Substitutions in a nanobody directed at an SCP2 sterol-binding domain

The target is an SCP2 sterol-binding domain-containing protein from an Anaerolineae bacterium. Every structure and effect described here comes from computational prediction of the complex and its interface, and none is measured.

Target sequence: MAVFATSDDFYAVMQVIFDRLIADPGATKDFQSRKMIVRIKGTDPDVEIWLNGKTNPIQASIGPQPGRADLDLLLAVDLLHRILTDQESLRAAFMDGRLKVSGNVFRAMQLADLFRKIEAIYPDVMREQGYAV

Starting nanobody: EVQLVESGGGLVQPGGSLRLSCAASGFTLNDVVMAWFRQAPGKEREFVAESISDRSTYYGASVVGRFTMSRDDSKNTVYLQMNSLRAEDTAVYYCAALEFLGDFDIRDYWGQGTLVTVSS

Co-folded model of the target and the binder:
């Protein structure tokens, strides 16, 4: 059974996460320094998030946006959940192709700090939204 | 101790071919992402190719169709076959490895490089 029944359920969680990270200047400073626009596309449900690191503060946008991303990430939403709750190895998902990266891996690794900060608060936000994690 | 040692560089004429090797020690190739980068004088380091596993290889736009990356797990070695070489391919070529230590804890390793000069 999918963790999120609808895209709106997923977006509600992710909006809280990004609002908290943006409200903490130290949490997004490294990502902002990279000057990247990142698109994250999820499946089951179909979701799309854009992270714009070229603005101050950074911007997180839900749904399709005009323009081009510097980096595209594609994965199932349940896989993202398992990675963020330490149930799935990021390495394994990447090496077997379940996490797809458009562009070279070394550039994608520049996102590590931001995703580490997301992972740090993700379980708490999920519990606040009524999920068992 | 992790080491990456590149070899096979040299002087070659335009249109020629070279095969670079990168011998790895201190880890097995299946545990890391292996890559080739290059750096021409006065330019930033440029992505050339990466091998995510023995099933996935990706190339930079400037070399796709001309370069082939491969692995020999029994020798713990990756290769870069460079065909149809151009003057613009002149650079120091670096072998690199990415190791995942945790969810978002990444460690990278780099060789010392091998010089490729394409000149008529």

Numbering runs sequentially along each chain rather than by an antibody scheme. The starting binder sits on a largely hydrophobic, helical surface. Target F106 is surrounded by binder A35, F37, A96, L98, D108 and W110. In CDR3, F100 lies against target L90, R91 and F94, while F104 reaches target L90, A112, F115 and E119. In CDR2, I52 meets target F94 and M95, and E50 hydrogen-bonds to the backbone of target V105. This design is the first incumbent, the best so far, on which the next candidate is built. All substitutions are in the binder.

1. Following D31E and V32I, the complex shows essentially unchanged predicted binding. In CDR1, D31 grazes target R91, whereas E31 grazes target M95. V32 only brushes M95, and I32 has no stable contact. Both positions seem too peripheral for these conservative changes to matter, and neither substitution is kept.

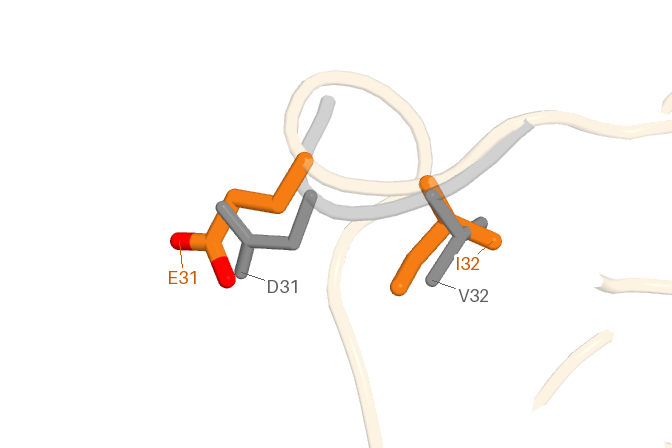
D31E and V32I are shown with no target residue near enough to draw; in close-ups, old side chains are gray, new ones orange and target residues blue. Here and below, any dashes link polar atoms that lie close in one sampled model; only those that persist from model to model count as bonds in the text.

2. Carrying D108I, the binder is predicted to bind far better than the incumbent. This CDR3 position rests against target F106 both before and after. The likely benefit is that a hydrocarbon side chain suits the phenyl ring, whereas a carboxylate gives up water there without finding a polar partner. Elsewhere, binder R55 gains contact with target G97, Y58 with target N104, and F100 forms a backbone hydrogen bond to target R91, although binder A96 and W110 leave F106. This candidate becomes the incumbent.

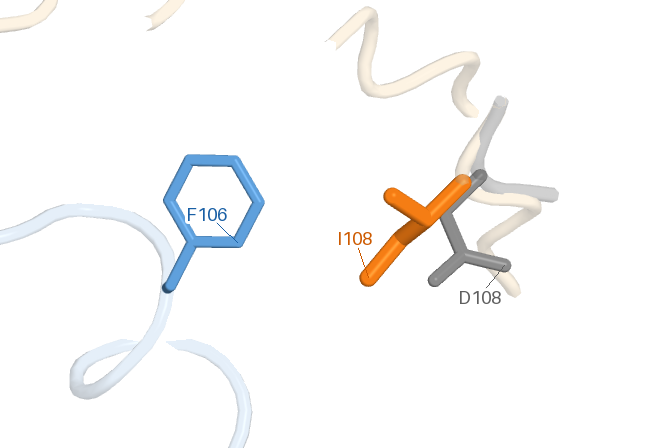
D108I is shown beside target F106, with the old binder superposed on the new pose.

3. D105E yields a binder expected to grip the target about as firmly as the incumbent does. Neither acid makes a lasting target contact from this CDR3 position, so the extra methylene presumably has little to act on. The incumbent stands.

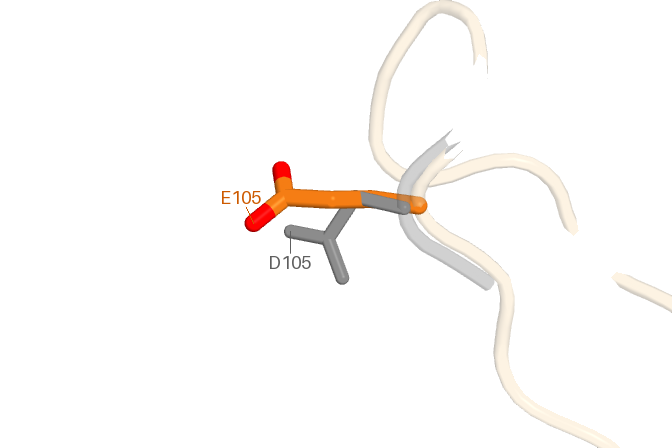
D105E is shown with no target residue in drawing range.

4. With Y58T and I106L in place, predicted binding falls. In CDR2, Y58 lies across target G103 and N104, while the shorter threonine reaches only G103. In CDR3, L106 retains the isoleucine's contact with target M109 and adds target F106. Binder A35 loses F106, however, and R55 loses target G97. Removing the broad ring may be the cost, but the two effects cannot be separated. Both substitutions are dropped.

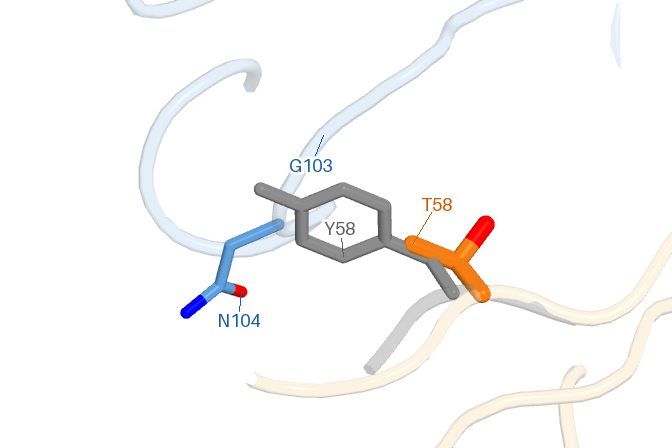
Y58T is shown with target G103 and N104.

5. The V32A and Y58F candidate looks like a wash in the prediction. A32 gives up the valine's faint touch on target M95. F58 stays on target G103 but no longer meets N104. This suggests that the tyrosine hydroxyl and the N104 contact are dispensable while an aromatic ring remains. The incumbent is retained.

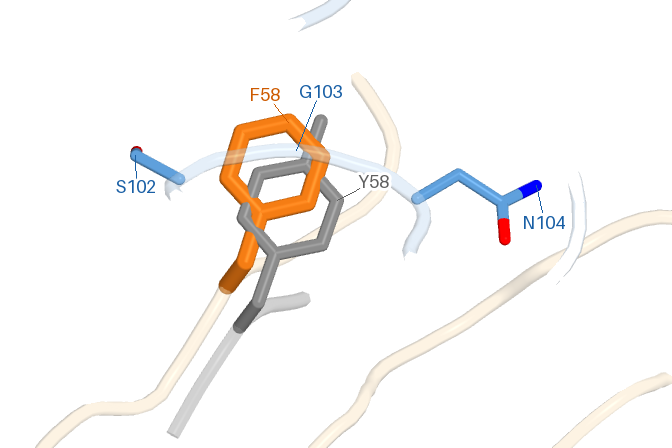
Y58F is shown with target S102, G103 and N104.

6. The short version for L101N: likely worse binding, by prediction. L101 in CDR3 has no consistent target contact, and asparagine only skims target R91. Binder V33 gains target V105, but the R55 contact with target G97, the Y58 contact with target N104 and the F100 backbone bond to R91 all disappear. The local contacts do not explain the decline; leucine may help shape the loop. L101 stays.

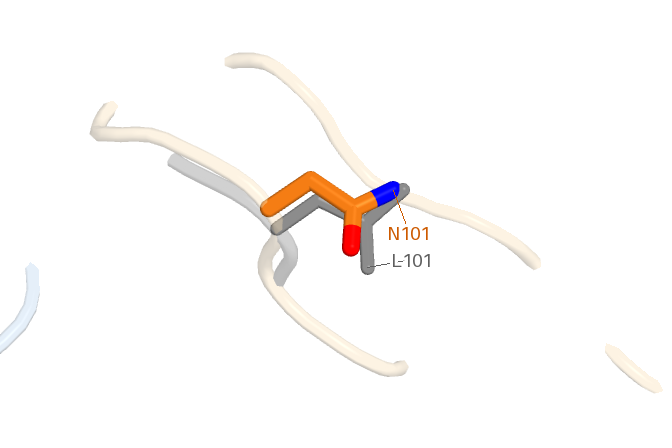
L101N is shown with no target residue close enough to appear.

7. Following F100V and D103Q, the modelled complex shows impaired binding. F100 spans target R91, F94, M95 and M109 and makes its backbone bond to R91, whereas valine retains only packing against R91. Binder D103 bonds to the backbone of target L90 and R91; glutamine bonds to that of I83, E88 and L90, and both pack against L90. Binder F104 also loses target M109 and L111. Reduced hydrophobic coverage plausibly outweighs the new bonds, though neither CDR3 substitution is tested alone. The pair is discarded.

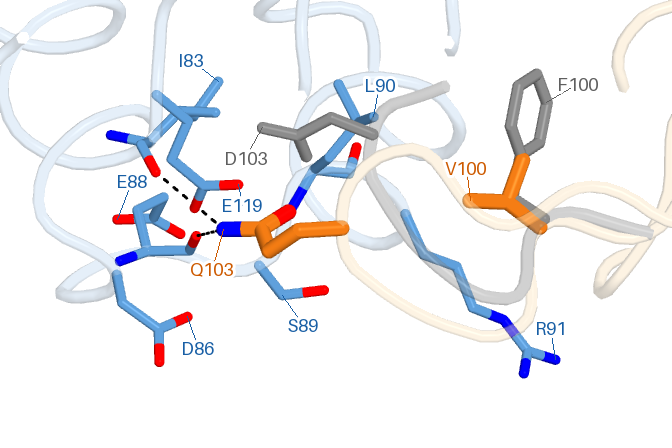
F100V and D103Q are shown with target residues including I83, E88, L90 and R91, with the old binder superposed on the new pose.

8. Carrying V32S and A35F, the binder is predicted to bind worse than the incumbent. S32 brushes target M95 much as valine does. F35, like alanine, touches target F106, but binder L98 shifts from F106 to target M109. Binder D31 gains a backbone bond to target R91 while F100 loses its own. Since position 32 tolerates other changes, crowding by the new ring is the likelier, though unproven, cause. Neither substitution carries forward.

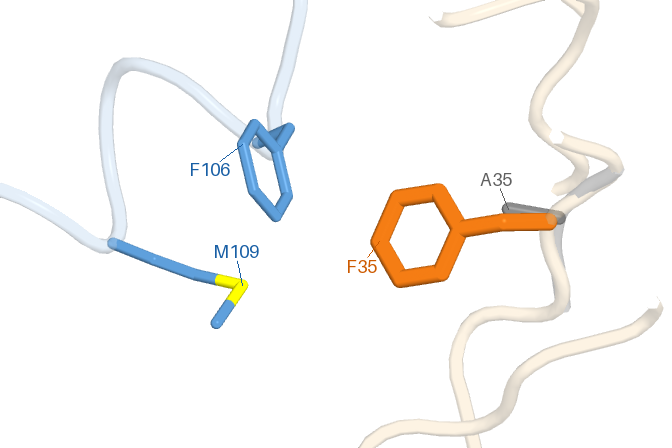
A35F is shown with target F106 and M109, with the old binder superposed on the new pose.

9. E50N with D105E yields a binder predicted to grip the target more firmly than the incumbent. E50 touches target N104 and V105 and bonds to the V105 backbone. N50 gives up N104 but bonds to the backbone of both target G103 and V105, and binder V33 gains contact with V105. Binder E105 again has no stable contact. Because D105E alone is neutral in candidate 3, the gain probably belongs to E50N: an amide can both donate and accept hydrogen bonds without burying a charge. Both substitutions enter the new incumbent.

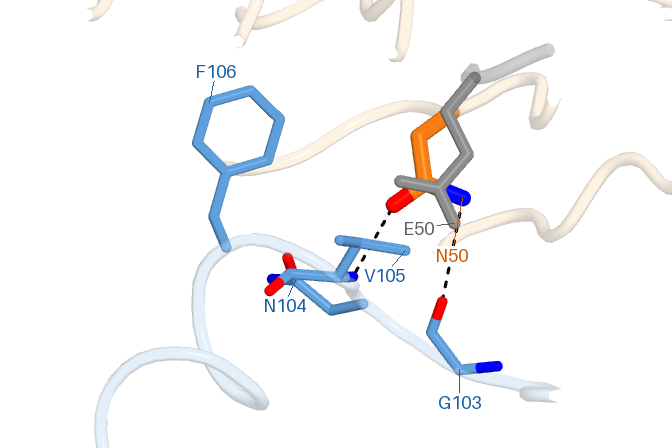
E50N is shown with target G103, N104, V105 and F106.

10. With Y58L and G102H in place, predicted binding falls steeply. In the incumbent, Y58 covers target G103 and N104, and G102 in CDR3 lightly touches target R91. The candidate cannot be placed reliably on the target, so its contacts are unknown. Losing the ring could be responsible, as could replacing a glycine that the loop may need in order to turn. Both substitutions are set aside.

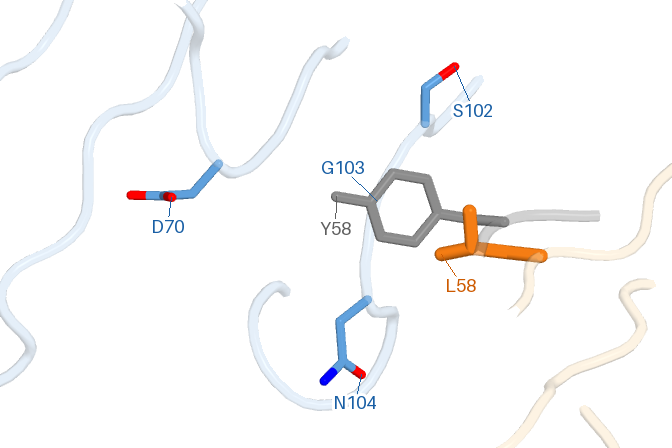
Y58L is shown with target D70, S102, G103 and N104.

11. The N30F and S53Q candidate looks like an improvement in the prediction. Position 30 in CDR1 only grazes target M95 with either side chain. S53 in CDR2 has no stable contact, but the longer glutamine reaches the M95 backbone and hydrogen-bonds to it. That bond is the most visible explanation, although F30 may contribute. This candidate takes over as the incumbent.

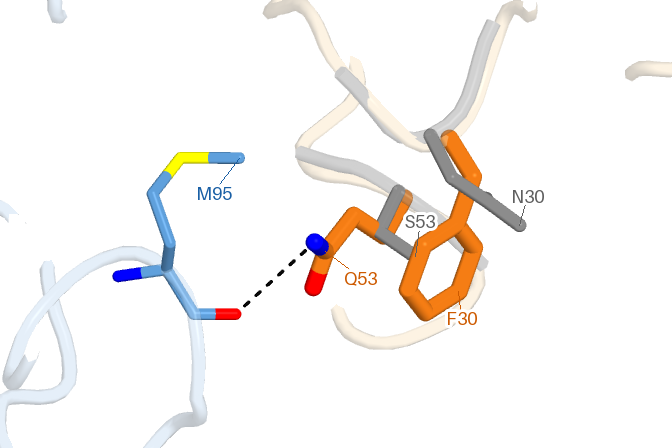
N30F and S53Q are shown with target M95.

12. The short version for Y58N and L98I: likely much worse binding, as modelled. N58 trades the tyrosine's contact with target N104 for S102 and adds a bond to the target G103 backbone, while binder N50 loses its bond to that same residue. I98 in CDR3 still touches target F106, but binder A35 loses F106 and V33 loses target V105. A small polar group may be a poor replacement for the ring, and branching near the backbone at 98 may disturb packing. The incumbent holds.

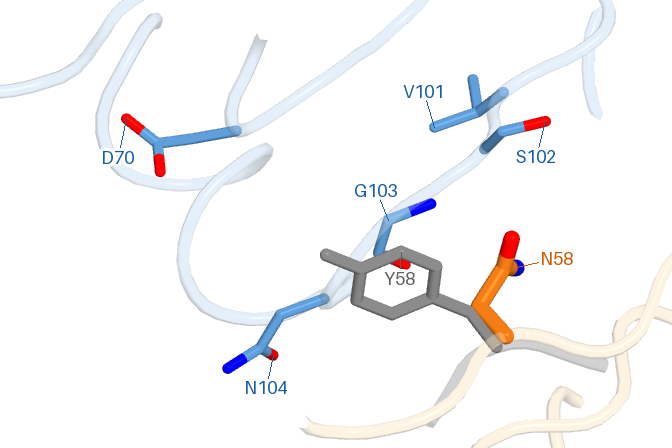
Y58N is shown with target D70, V101, S102, G103 and N104.

13. Following F100D and G102A, the complex shows severely impaired predicted binding. No dependable pose emerges to compare with the incumbent, where F100 covers target R91, F94, M95 and M109 and G102 skims R91. Aspartate would bring charge onto a mostly nonpolar patch, and alanine could restrict the loop. Either might account for the result, and neither is kept.

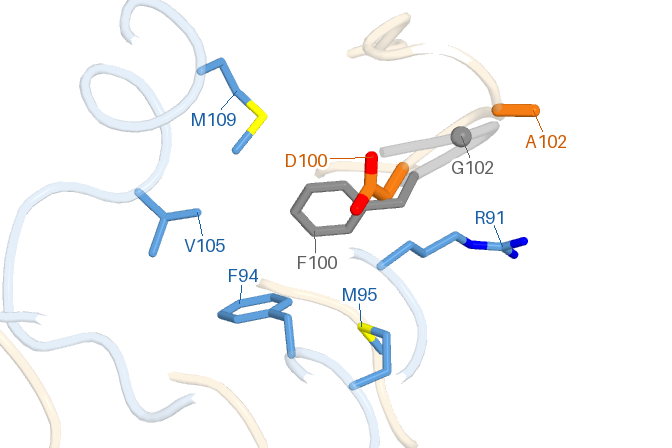
F100D and G102A are shown on the earlier design's pose with target R91, F94, M95, V105 and M109.

14. Carrying F104N and I106Q, the binder is expected to bind worse than the incumbent. Binder F104 nestles among target L90, M109, L111, A112 and F115, whereas asparagine merely grazes target R116. Q106 preserves the contact with M109, but binder F100 loses target M95 and M109. Vacating the hydrophobic patch under F104 is a plausible cause, though the polar Q106 may share the cost. The incumbent stays.

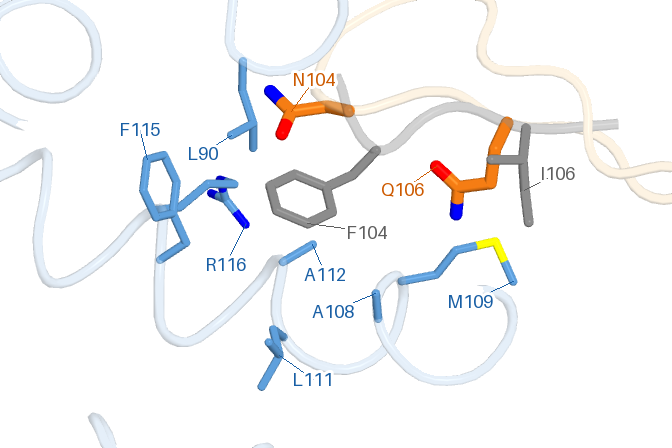
F104N and I106Q are shown with target residues including L90, M109, L111, A112, F115 and R116.

15. A35E with L98V yields a binder predicted to grip the target less firmly than the incumbent. E35 exchanges the alanine's packing on target F106 for a bond to the target V105 backbone, while V98 stays on F106. Binder N50 loses its own bond to V105, and both N50 and I52 stop packing there. The glutamate seems to displace an existing interaction while bringing charge into the interface, though the smaller V98 may also matter. Both substitutions are dropped.

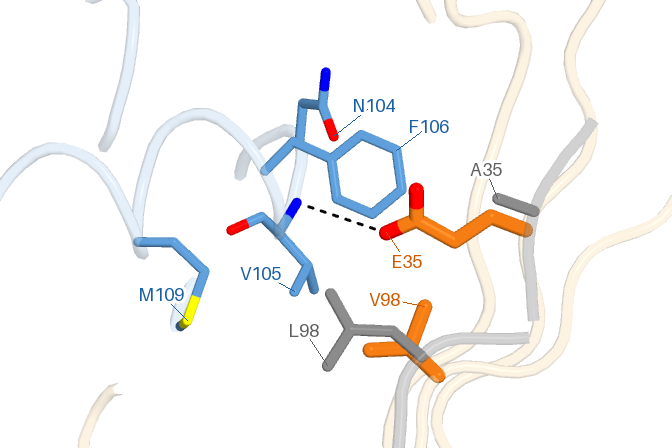
A35E and L98V are shown with target N104, V105, F106 and M109.

The best design overall is candidate 11, carrying N30F, E50N, S53Q, D105E and D108I. Its interface is modelled with confidence, and it is predicted to bind far better than the start.

Final nanobody: EVQLVESGGGLVQPGGSLRLSCAASGFTLFDVVMAWFRQAPGKEREFVANSIQDRSTYYGASVVGRFTMSRDDSKNTVYLQMNSLRAEDTAVYYCAALEFLGDFEIRIYWGQGTLVTVSS

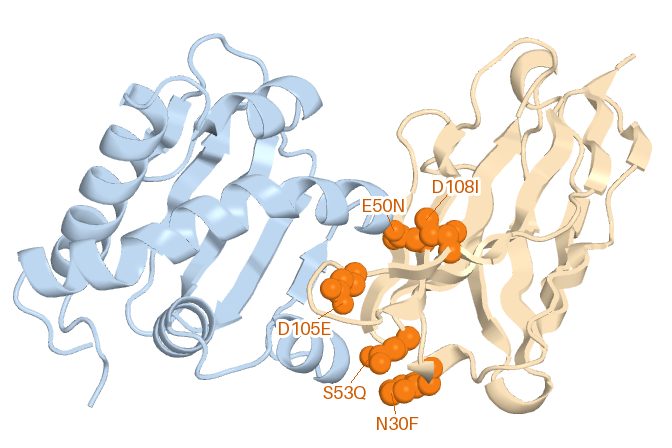
The whole final complex is shown with the target in pale blue, the binder in pale orange and the side chains that differ from the start as orange spheres.

The predictions favor a nonpolar surround for target F106, supplied by binder A35, F37, L98 and especially I108, the clearest single gain. They favor large hydrophobic side chains on the helical surface, with binder F100 over target R91, F94, M95 and M109, and binder F104 over target L90, L111, A112 and F115. Exposed target backbone appears to suit neutral amides, with binder N50 at target G103 and V105 and binder Q53 at target M95. An aromatic ring at binder 58 seems preferred over target G103.

The predictions argue against aspartate at binder 108 and asparagine at 101. Less certainly, because the evidence comes from paired substitutions, they disfavor bulk or charge at binder 35, smaller or polar residues at 100 and 104, shortening or rebranching L98, and replacing G102. Binder positions 31, 32 and 105 appear tolerant of conservative changes, and a new hydrogen bond seems to offer little when it displaces an existing one.